Engineer: The target is a LuxR family transcriptional regulator from Truepera, possibly just one domain of it.

Target sequence: MHVWVFSDVRLLQRGLIELVTHLGFTAHAIHTPEVEVALWHLKRTAPPFPPPPPLPTLALFSGTEDDVIRLLQRGYRGYLSPQDDDAQLFKALQALRRGEIWASRELLTRTIGSLSTPQLTEREREVLGLLAQGLSNRAIGERLGISERTVKTHVANLFDKFGVRTRLELAAQVQP

Starting nanobody: EVQLVESGGGLVQAGGSLRLSCVASGIDISDNLMAWYRQPPGNERDWVATINPSYIQYADSVKGRFTVSRDNAKNTLYLQMNSLEPEDTATYYCWDSYDDIWGQGTLVTVSS

Co-folded model of the target and the binder:
């Protein structure tokens, strides 16, 4: 397996390359056409995180469970703590090569739950907020300075995005 | 002291071009993973582009219009922005992953 190993911490970069080589993989310090997975050490401990490269990427960093969730949402396919051992690193890299995600089941469930919220346009968000207050489509249109027909279009898009069939179900989506 | 200083922002008409600069001092950025981010008015900071010595990646919204580059002799990161649209209006920040530092930002305003 060809692994792209990246860290901005120079001594850690060299140490990770040596460790990956010791595990029996071919470590690359730079992105090459042969690389199949990436191991990226992230010194950054807070969002916004950069997206991973367009290959399965294992994030190595010390952070909170919420930070791990945000990394997984950003498209990283796995997480390791610096406290994990080399057997865990070996298994994680193999799992990523197979197209699997390396994270605890609990973190995956929380990550998927966080992604269930549809991406809304600014106008859709405004319509949803007023709809949740109980305003009719006409009243929403008057408040936002748009036609009732335009409001109906936004409401239809919201139904599709949330996968619901009733106004009451849609309104429940904005409840804490 | 370690600093990133962005410049080159300003007012430009739609379809125009700007070149942003991010000058680093107190740190050598030559082999670092660097990124450009932007924060549209009233919105969260969005990723624009990432560069390291072997890899460049762009957000879909800017791909083909923006080009990131690095001049190691000047310790400077660039963002060439072409075919600017009103939606590109934002404060643009450079970020260095090595020290996890941000510049102060430079405002780009694209008018119709």
């Amino acid at each position: 397996m060809h692994v792209w190993v990246f860290s901005d911490v120079r001594l850690l970069q060299r140490g990770l390359i040596e460790l990956v080589t010791h595990l029996g993989f071919t470590a690359h310090a730079i992105h090459t056409p042969e690389v199949e997975v990436a191991l990226w050490h992230l010194k950054r401990t807070a969002p916004p995180f950069p997206p991973p490269p367009p290959l399965p990427t294992l994030a190595l960093f010390s952070g909170t469970e919420d930070d791990v969730i945000r990394l997984l949402q950003r498209g990283y396919r796995g997480y390791l703590s610096p406290q994990d051992d080399d057997a865990q690193l070996f298994k994680a890299l193999q799992a990523l090569r197979r197209g699997e995600i390396w994270a605890s089941r609990e973190l995956l469930t929380r990550t998927i739950g966080s992604l269930s919220t549809p991406q809304l346009t600014e106008r859709e968000r405004e319509v949803l907020g007023l709809l949740a207050q109980g305003l009719s489509n006409r009243a929403i249109g008057e408040r936002l300075g748009i036609s009732e027909r335009t409001v109906k279009t936004h409401v239809a898009n919201l139904f599709d995005k949330f996968g619901v069939r009733t106004r009451l179900e849609l309104a429940a989506q904005v409840q804490p | 002291e370690v600093q990133l200083v962005e410049s080159g922002g300003g007012l430009v008409q739609a379809g125009g071009s700007l070149r942003l600069s991010c000058v680093a001092s107190g740190i050598d950025i030559s082999d670092n993973l660097m990124a450009w981010y932007r924060q549209p008015p009233g919105n969260e900071r969005d990723w624009v582009a990432t560069i390291n010595p072997s890899y460049i990646q762009y957000a879909d919204s800017v791909k083909g219009r923006f080009t990131v580059s690095r001049d190691n002799a000047k310790n400077t990161l660039y963002l060439q922005m072409n075919s600017l649209e009103p939606e590109d209006t934002a404060t643009y920040y450079c970020w260095d992953s090595y020290d996890d530092i941000w510049g102060q930002g430079t405002l780009v305003t694209v008018s119709s």

Analyst: Nothing here is measured in a lab; every structure and outcome is a computed prediction.

Engineer: Numbering sequentially along each chain, what does N52L do in the binder's CDR2?

Analyst: The modelled interaction gets much stronger. Asn52 only grazes the target's Trp4, whereas leucine nestles against Trp4, Phe6 and Trp40. These aromatic strand residues probably suit a hydrocarbon side chain better than a polar amide. Elsewhere, the binder's Tyr98 gains contact with target Arg10, while its Ser54 and Ser97 lose hydrogen bonds. This candidate becomes the template, the design that further substitutions build on and are compared with.

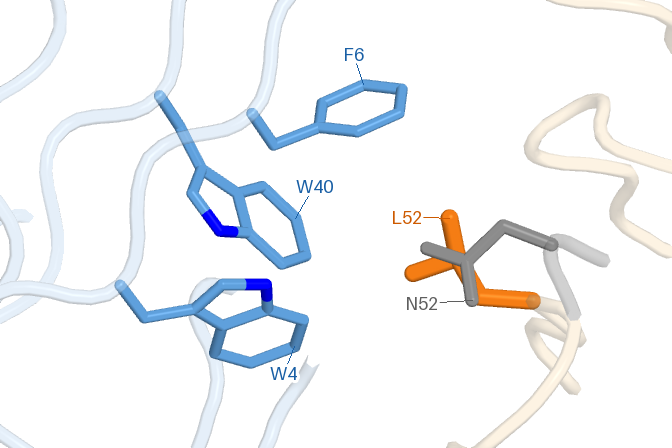
N52L beside target Trp4, Phe6 and Trp40, with the old side chain gray, the new one orange and the target's residues blue. In every panel, a dashed line is a polar contact in that particular model; the text goes by what most predictions agree on, which may be fewer bonds.

Engineer: What about D31T in CDR1, S54G in CDR2 and Y98I in CDR3?

Analyst: Together they are expected to hurt. Ile98 retains tyrosine's contact with target Asp8 and its backbone hydrogen bond to Lys43, but loses Arg10. Thr31 brushes Arg10 where aspartate had no lasting contact, and Gly54 keeps only the faint touch on target His31, dropping Ile30. No single substitution can be blamed.

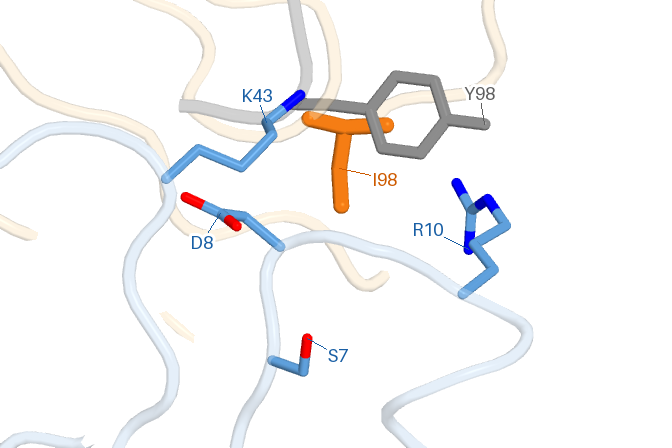
Y98I with target Ser7, Asp8, Arg10 and Lys43.

Engineer: And W95F, in CDR3?

Analyst: It underperforms the template in silico. The binder's Trp95 rests against Pro50 in the target's proline-rich loop, while phenylalanine finds no lasting contact. Proline stacks well on broad aromatic faces, and the smaller ring may fall short. The binder's Ser97 regains a hydrogen bond to target Asp8, without making up the difference.

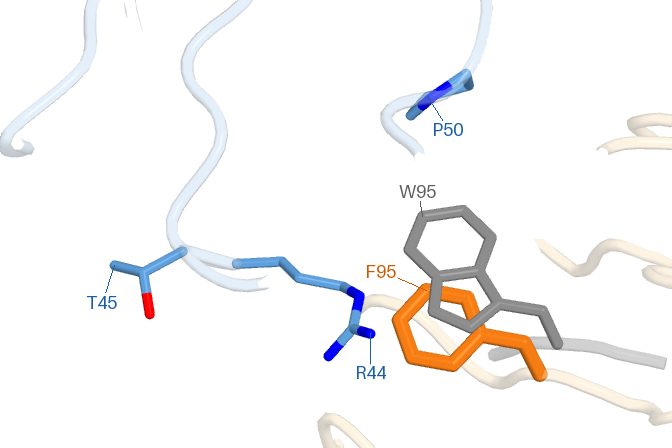
W95F with target Arg44, Thr45 and Pro50.

Engineer: How does D28R in CDR1 fare alongside W95Y and Y98W?

Analyst: That candidate scores far below the template. Arg28 loses aspartate's faint contact with target Arg10. Tyr95 gives up Pro50 and only skims Arg44. Trp98 lies against target Asp8 and Val9, without tyrosine's Arg10 contact or backbone bond to Lys43. The losses may add up, though their shares are unclear.

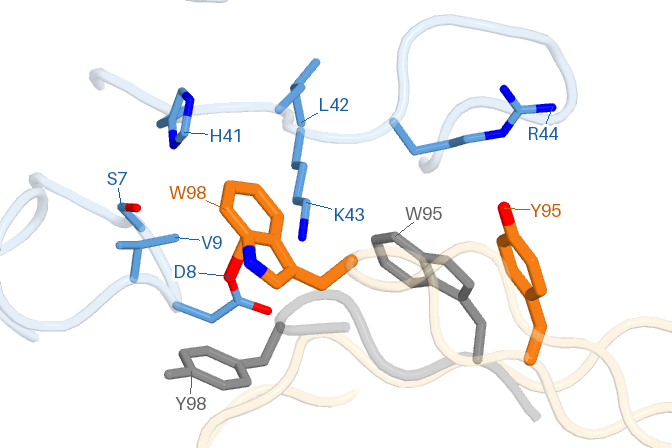
Y98W and W95Y with target residues including Asp8, Val9, Lys43 and Arg44.

Engineer: What happens with Y98K alone?

Analyst: It is predicted to be harmless, with no real gain. Lysine preserves the contact with target Asp8 and the backbone bond to Lys43, and both its backbone and the binder's Ser97 gain hydrogen bonds to Asp8. These may offset trading the ring's contact with target Arg10 for two positive charges close together. The template keeps Tyr98.

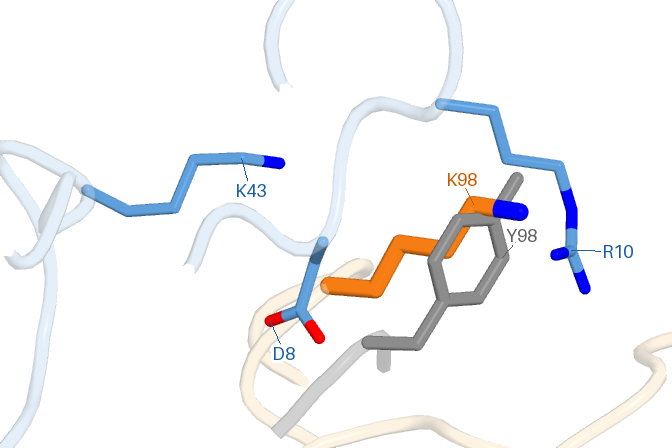
Y98K with target Asp8, Arg10 and Lys43.

Engineer: Suppose Q57L in CDR2 is combined with W95L and D99Q in CDR3?

Analyst: The modelled interaction gets much weaker. Gln57 hydrogen-bonds to the backbone of target Pro52, which leucine's side chain cannot do; it merely brushes Trp40 and the nearby prolines. Leu95 loses target Pro50, and Gln99 loses aspartate's light contact with Lys43. The binder also shifts, and its Leu33 leaves target Trp40, so the damage extends beyond the substituted positions.

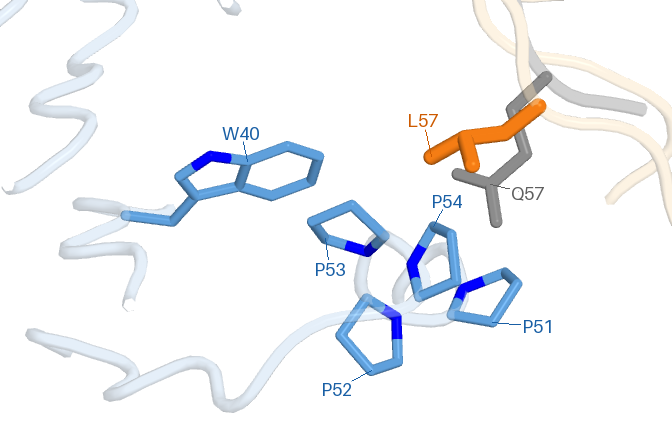
Q57L with target Trp40 and Pro51 through Pro54.

Engineer: And Q57F with W95D and S97Y, the last also in CDR3?

Analyst: This set is expected to hurt badly, despite new contacts. Phe57 trades the hydrogen bond for a place against target Trp40 and Pro51 through Pro54. Asp95 exchanges Pro50 for a salt bridge with Arg44. Tyr97 meets Arg44, Phe49 and Pro50, where serine lightly touched Phe6, Asp8 and Lys43. But the binder moves: its framework Tyr37 loses a hydrogen bond to target Pro48's backbone, its Tyr55 loses Pro53, and its Tyr98 swaps Arg10 for closer contact with Lys43. The new contacts may come at the expense of the overall fit.

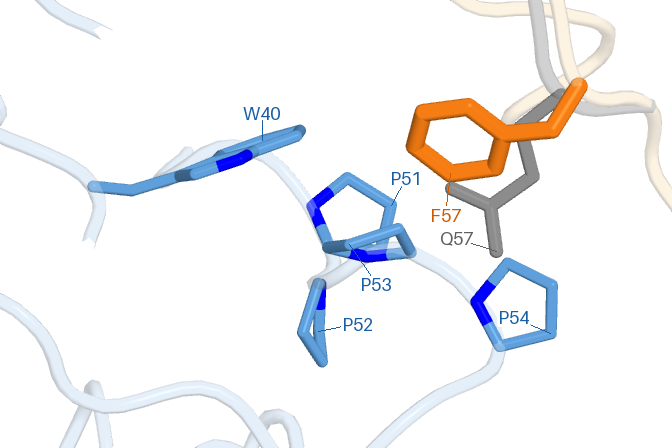
Q57F with target Trp40 and Pro51 through Pro54, the old binder overlaid on the new pose.

Engineer: What do S54T and Y55K in CDR2 do with D100S in CDR3?

Analyst: They are predicted to be very harmful. The candidate cannot be placed reliably, so its contacts are unknown. In the template, Tyr55 covers target Trp4, His31, Pro53 and Pro54, Asp100 lies against Arg44, and Ser54 grazes Ile30 and His31. Replacing a ring with a charge on that largely nonpolar patch is a plausible cause, but it isn't isolated.

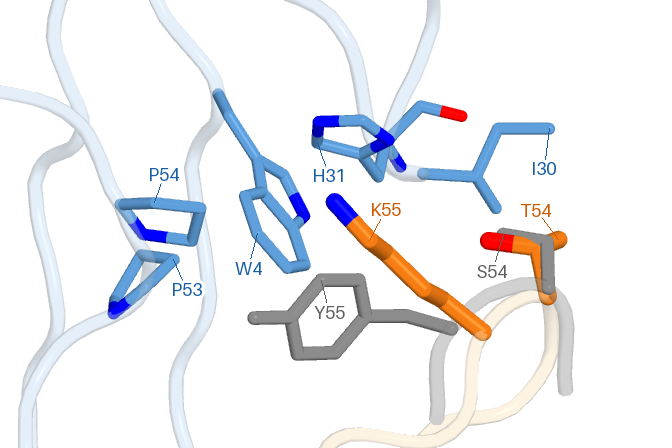
Y55K and S54T overlaid on the template's pose, with target Trp4, Ile30, His31, Pro53 and Pro54.

Engineer: How about S97K by itself?

Analyst: It scores far below the template, with no trustworthy binding arrangement. The binder's small Ser97 sits near target Phe6, Asp8 and Lys43. Lysine could in principle pair with Asp8, but it may be too long for the space or be repelled by Lys43.

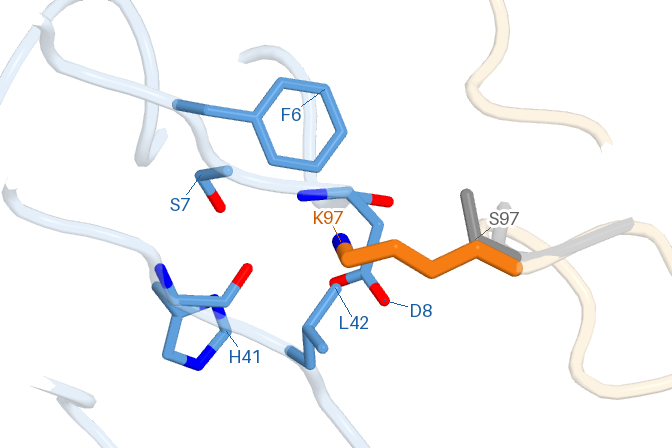
S97K overlaid on the template's pose, with target Phe6, Ser7, Asp8, His41 and Leu42.

Engineer: And S97R at the same position?

Analyst: Arginine also underperforms heavily in silico. In place of serine's light contacts, it forms a salt bridge with target Asp8, touches Pro50 and hydrogen-bonds to the backbone of Arg44. Those favorable-looking contacts don't explain the result. Taken with lysine, it suggests that this spot tolerates long, positive side chains poorly.

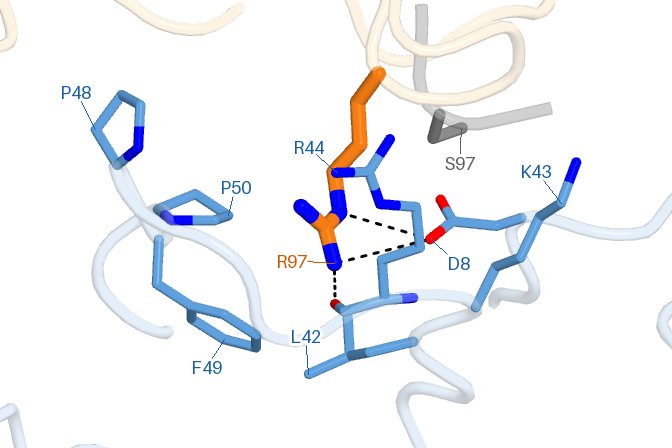
S97R with target residues including Asp8, Lys43, Arg44 and Pro50.

Engineer: What does Y55H do in CDR2?

Analyst: The modelled interaction gets weaker. Histidine holds on to target Trp4 and Pro53 but loses tyrosine's contacts with His31 and Pro54. Its smaller, more polar ring probably covers this patch less well.

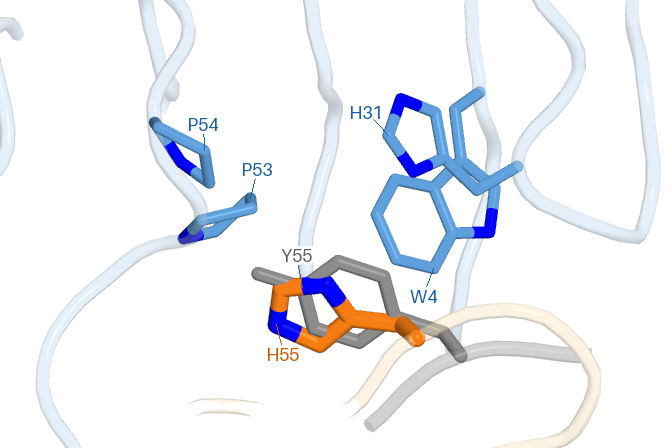
Y55H with target Trp4, His31, Pro53 and Pro54.

Engineer: What about P53D, Y55F and I56T, all in the binder's CDR2?

Analyst: The combination outperforms the template in silico. Phe55 meets the same four target residues as tyrosine, so the hydroxyl seems dispensable. Asp53 lightly touches target Ile30, where the binder's proline had no lasting contact, and position 56 makes none before or after. Such small contact changes don't explain the gain or single out a substitution. All three carry forward with Leu52 as the new template.

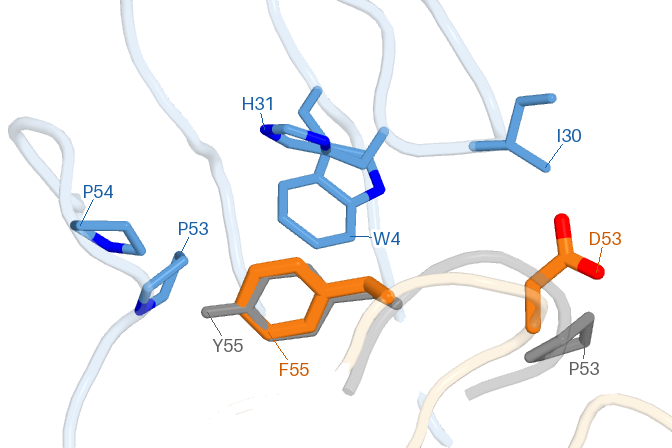
Y55F and P53D with target Trp4, Ile30, His31, Pro53 and Pro54.

Engineer: From there, what is the effect of F55W?

Analyst: The modelled interaction is essentially unchanged. Tryptophan keeps target Trp4, His31 and Pro53, and exchanges Pro54 for Trp40. The patch seems to accept a larger aromatic ring without rewarding it, so Phe55 stays.

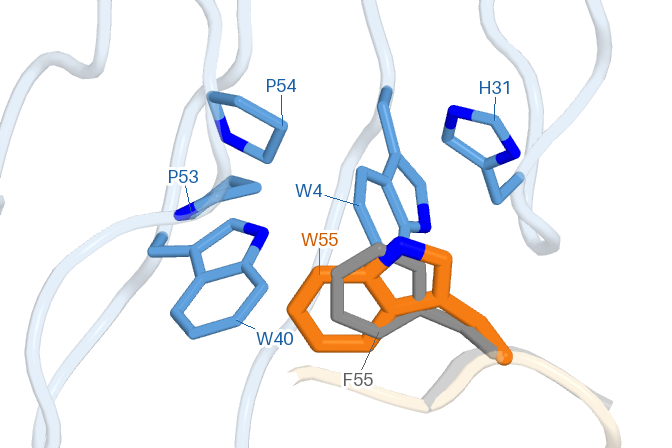
F55W with target Trp4, His31, Trp40, Pro53 and Pro54, the old binder overlaid on the new pose.

Engineer: How does N32R in CDR1 do with L52Y and Q57R?

Analyst: The trio is predicted to be very harmful, and its placement is too uncertain to read contacts from. In the template, Asn32 hydrogen-bonds to target Arg10, Leu52 fits against the three aromatic residues, and Gln57 bonds to Pro52's backbone. Arg32 might repel Arg10, and Tyr52 might crowd the aromatic patch, but these are guesses about substitutions made together.

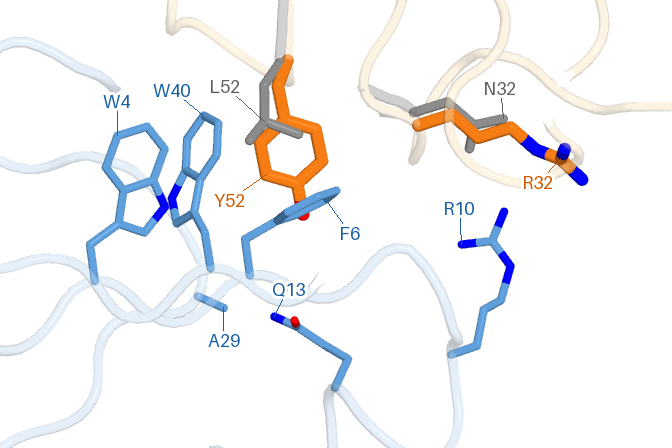
L52Y and N32R overlaid on the template's pose, with target residues including Trp4, Phe6, Arg10 and Trp40.

Engineer: And Y98W on its own?

Analyst: It is expected to hurt. In this template, Tyr98 touches target Phe6, Asp8 and Arg10, hydrogen-bonds to Ser7's backbone, and bonds through its own backbone to Lys43. Tryptophan adds Val9 but loses Phe6 and the Ser7 bond. Its bulkier ring may sit less well here.

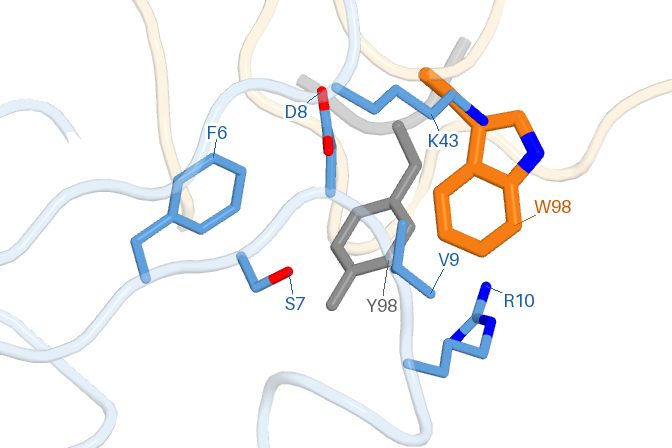
Y98W with target Phe6 through Arg10 and Lys43.

Engineer: What does Y98K do on this template?

Analyst: Again it scores about level. Lysine keeps the backbone bond to target Lys43, loses tyrosine's other contacts and brings its charge near Arg10. The binder's Ser97 gains a hydrogen bond to target Asp8, which may compensate. Since lysine also lacks the Phe6 and Ser7 contacts, their loss alone cannot explain tryptophan's result. Tyr98 remains.

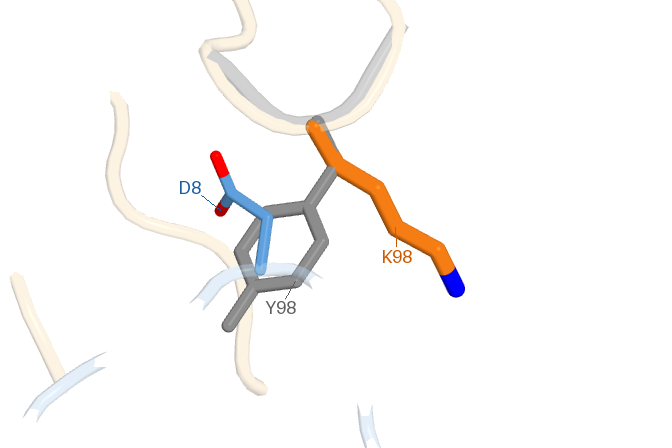
Y98K with target Asp8, the old binder overlaid on the new pose.

Engineer: And F55L in CDR2?

Analyst: The modelled interaction gets much weaker. Leucine still reaches target Trp4, Pro53 and Pro54, but loses His31. That is a modest contact change for so large a drop, and it suggests that a broad, flat ring matters beyond simple hydrophobicity. Tyrosine, phenylalanine and tryptophan all reach His31, while leucine and histidine do not.

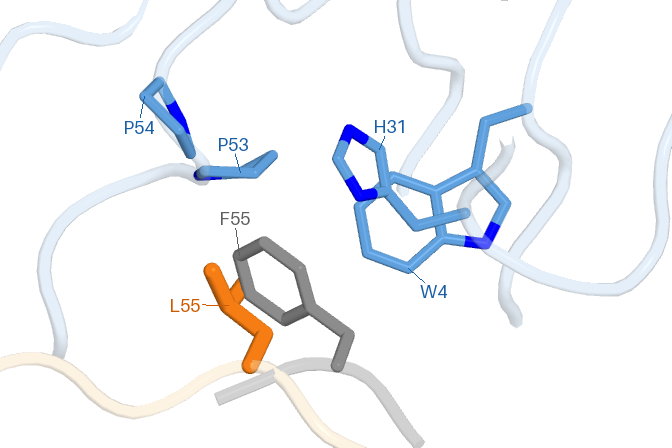
F55L with target Trp4, His31, Pro53 and Pro54.

Engineer: Which design comes out best overall?

Analyst: The template carrying N52L, P53D, Y55F and I56T. It scores far above the starting nanobody, and its interface is predicted with confidence.

Final sequence: EVQLVESGGGLVQAGGSLRLSCVASGIDISDNLMAWYRQPPGNERDWVATILDSFTQYADSVKGRFTVSRDNAKNTLYLQMNSLEPEDTATYYCWDSYDDIWGQGTLVTVSS

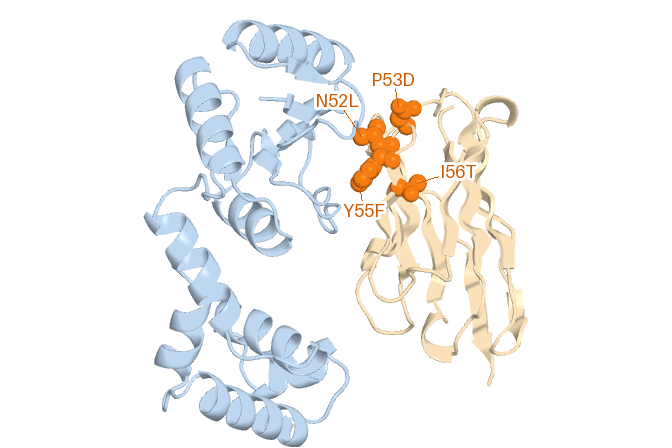
The whole final complex, with the target pale blue, the binder pale orange and the side chains that differ from the start as orange spheres.

Engineer: So what does this target want from a binder?

Analyst: The predictions favor nonpolar cover for its aromatic strands and proline-rich loop. That means leucine at binder position 52 against target Trp4, Phe6 and Trp40, a six-membered or larger aromatic ring at 55 against Trp4, His31 and the prolines, and tryptophan at 95 against Pro50. The binder's Leu33 adds to the aromatic patch, and its framework Tyr37, Trp47 and Trp102 meet target Pro48 and Pro51, though none is varied here.

On the charged side, the predictions favor keeping the small serine at binder position 97, with tyrosine or lysine at 98 bonding through its backbone to target Lys43. The binder's Asn32 and Gln57 hydrogen-bond to target Arg10 and the Pro52 backbone, and its Asp100 forms a salt bridge with Arg44, although their individual worth is untested.

The substitutions to avoid, by these predictions, are leucine or histidine at 55, smaller side chains at 95, lysine or arginine at 97, and tryptophan at 98. An extra salt bridge or a longer list of contacts does not by itself make the modelled interaction stronger.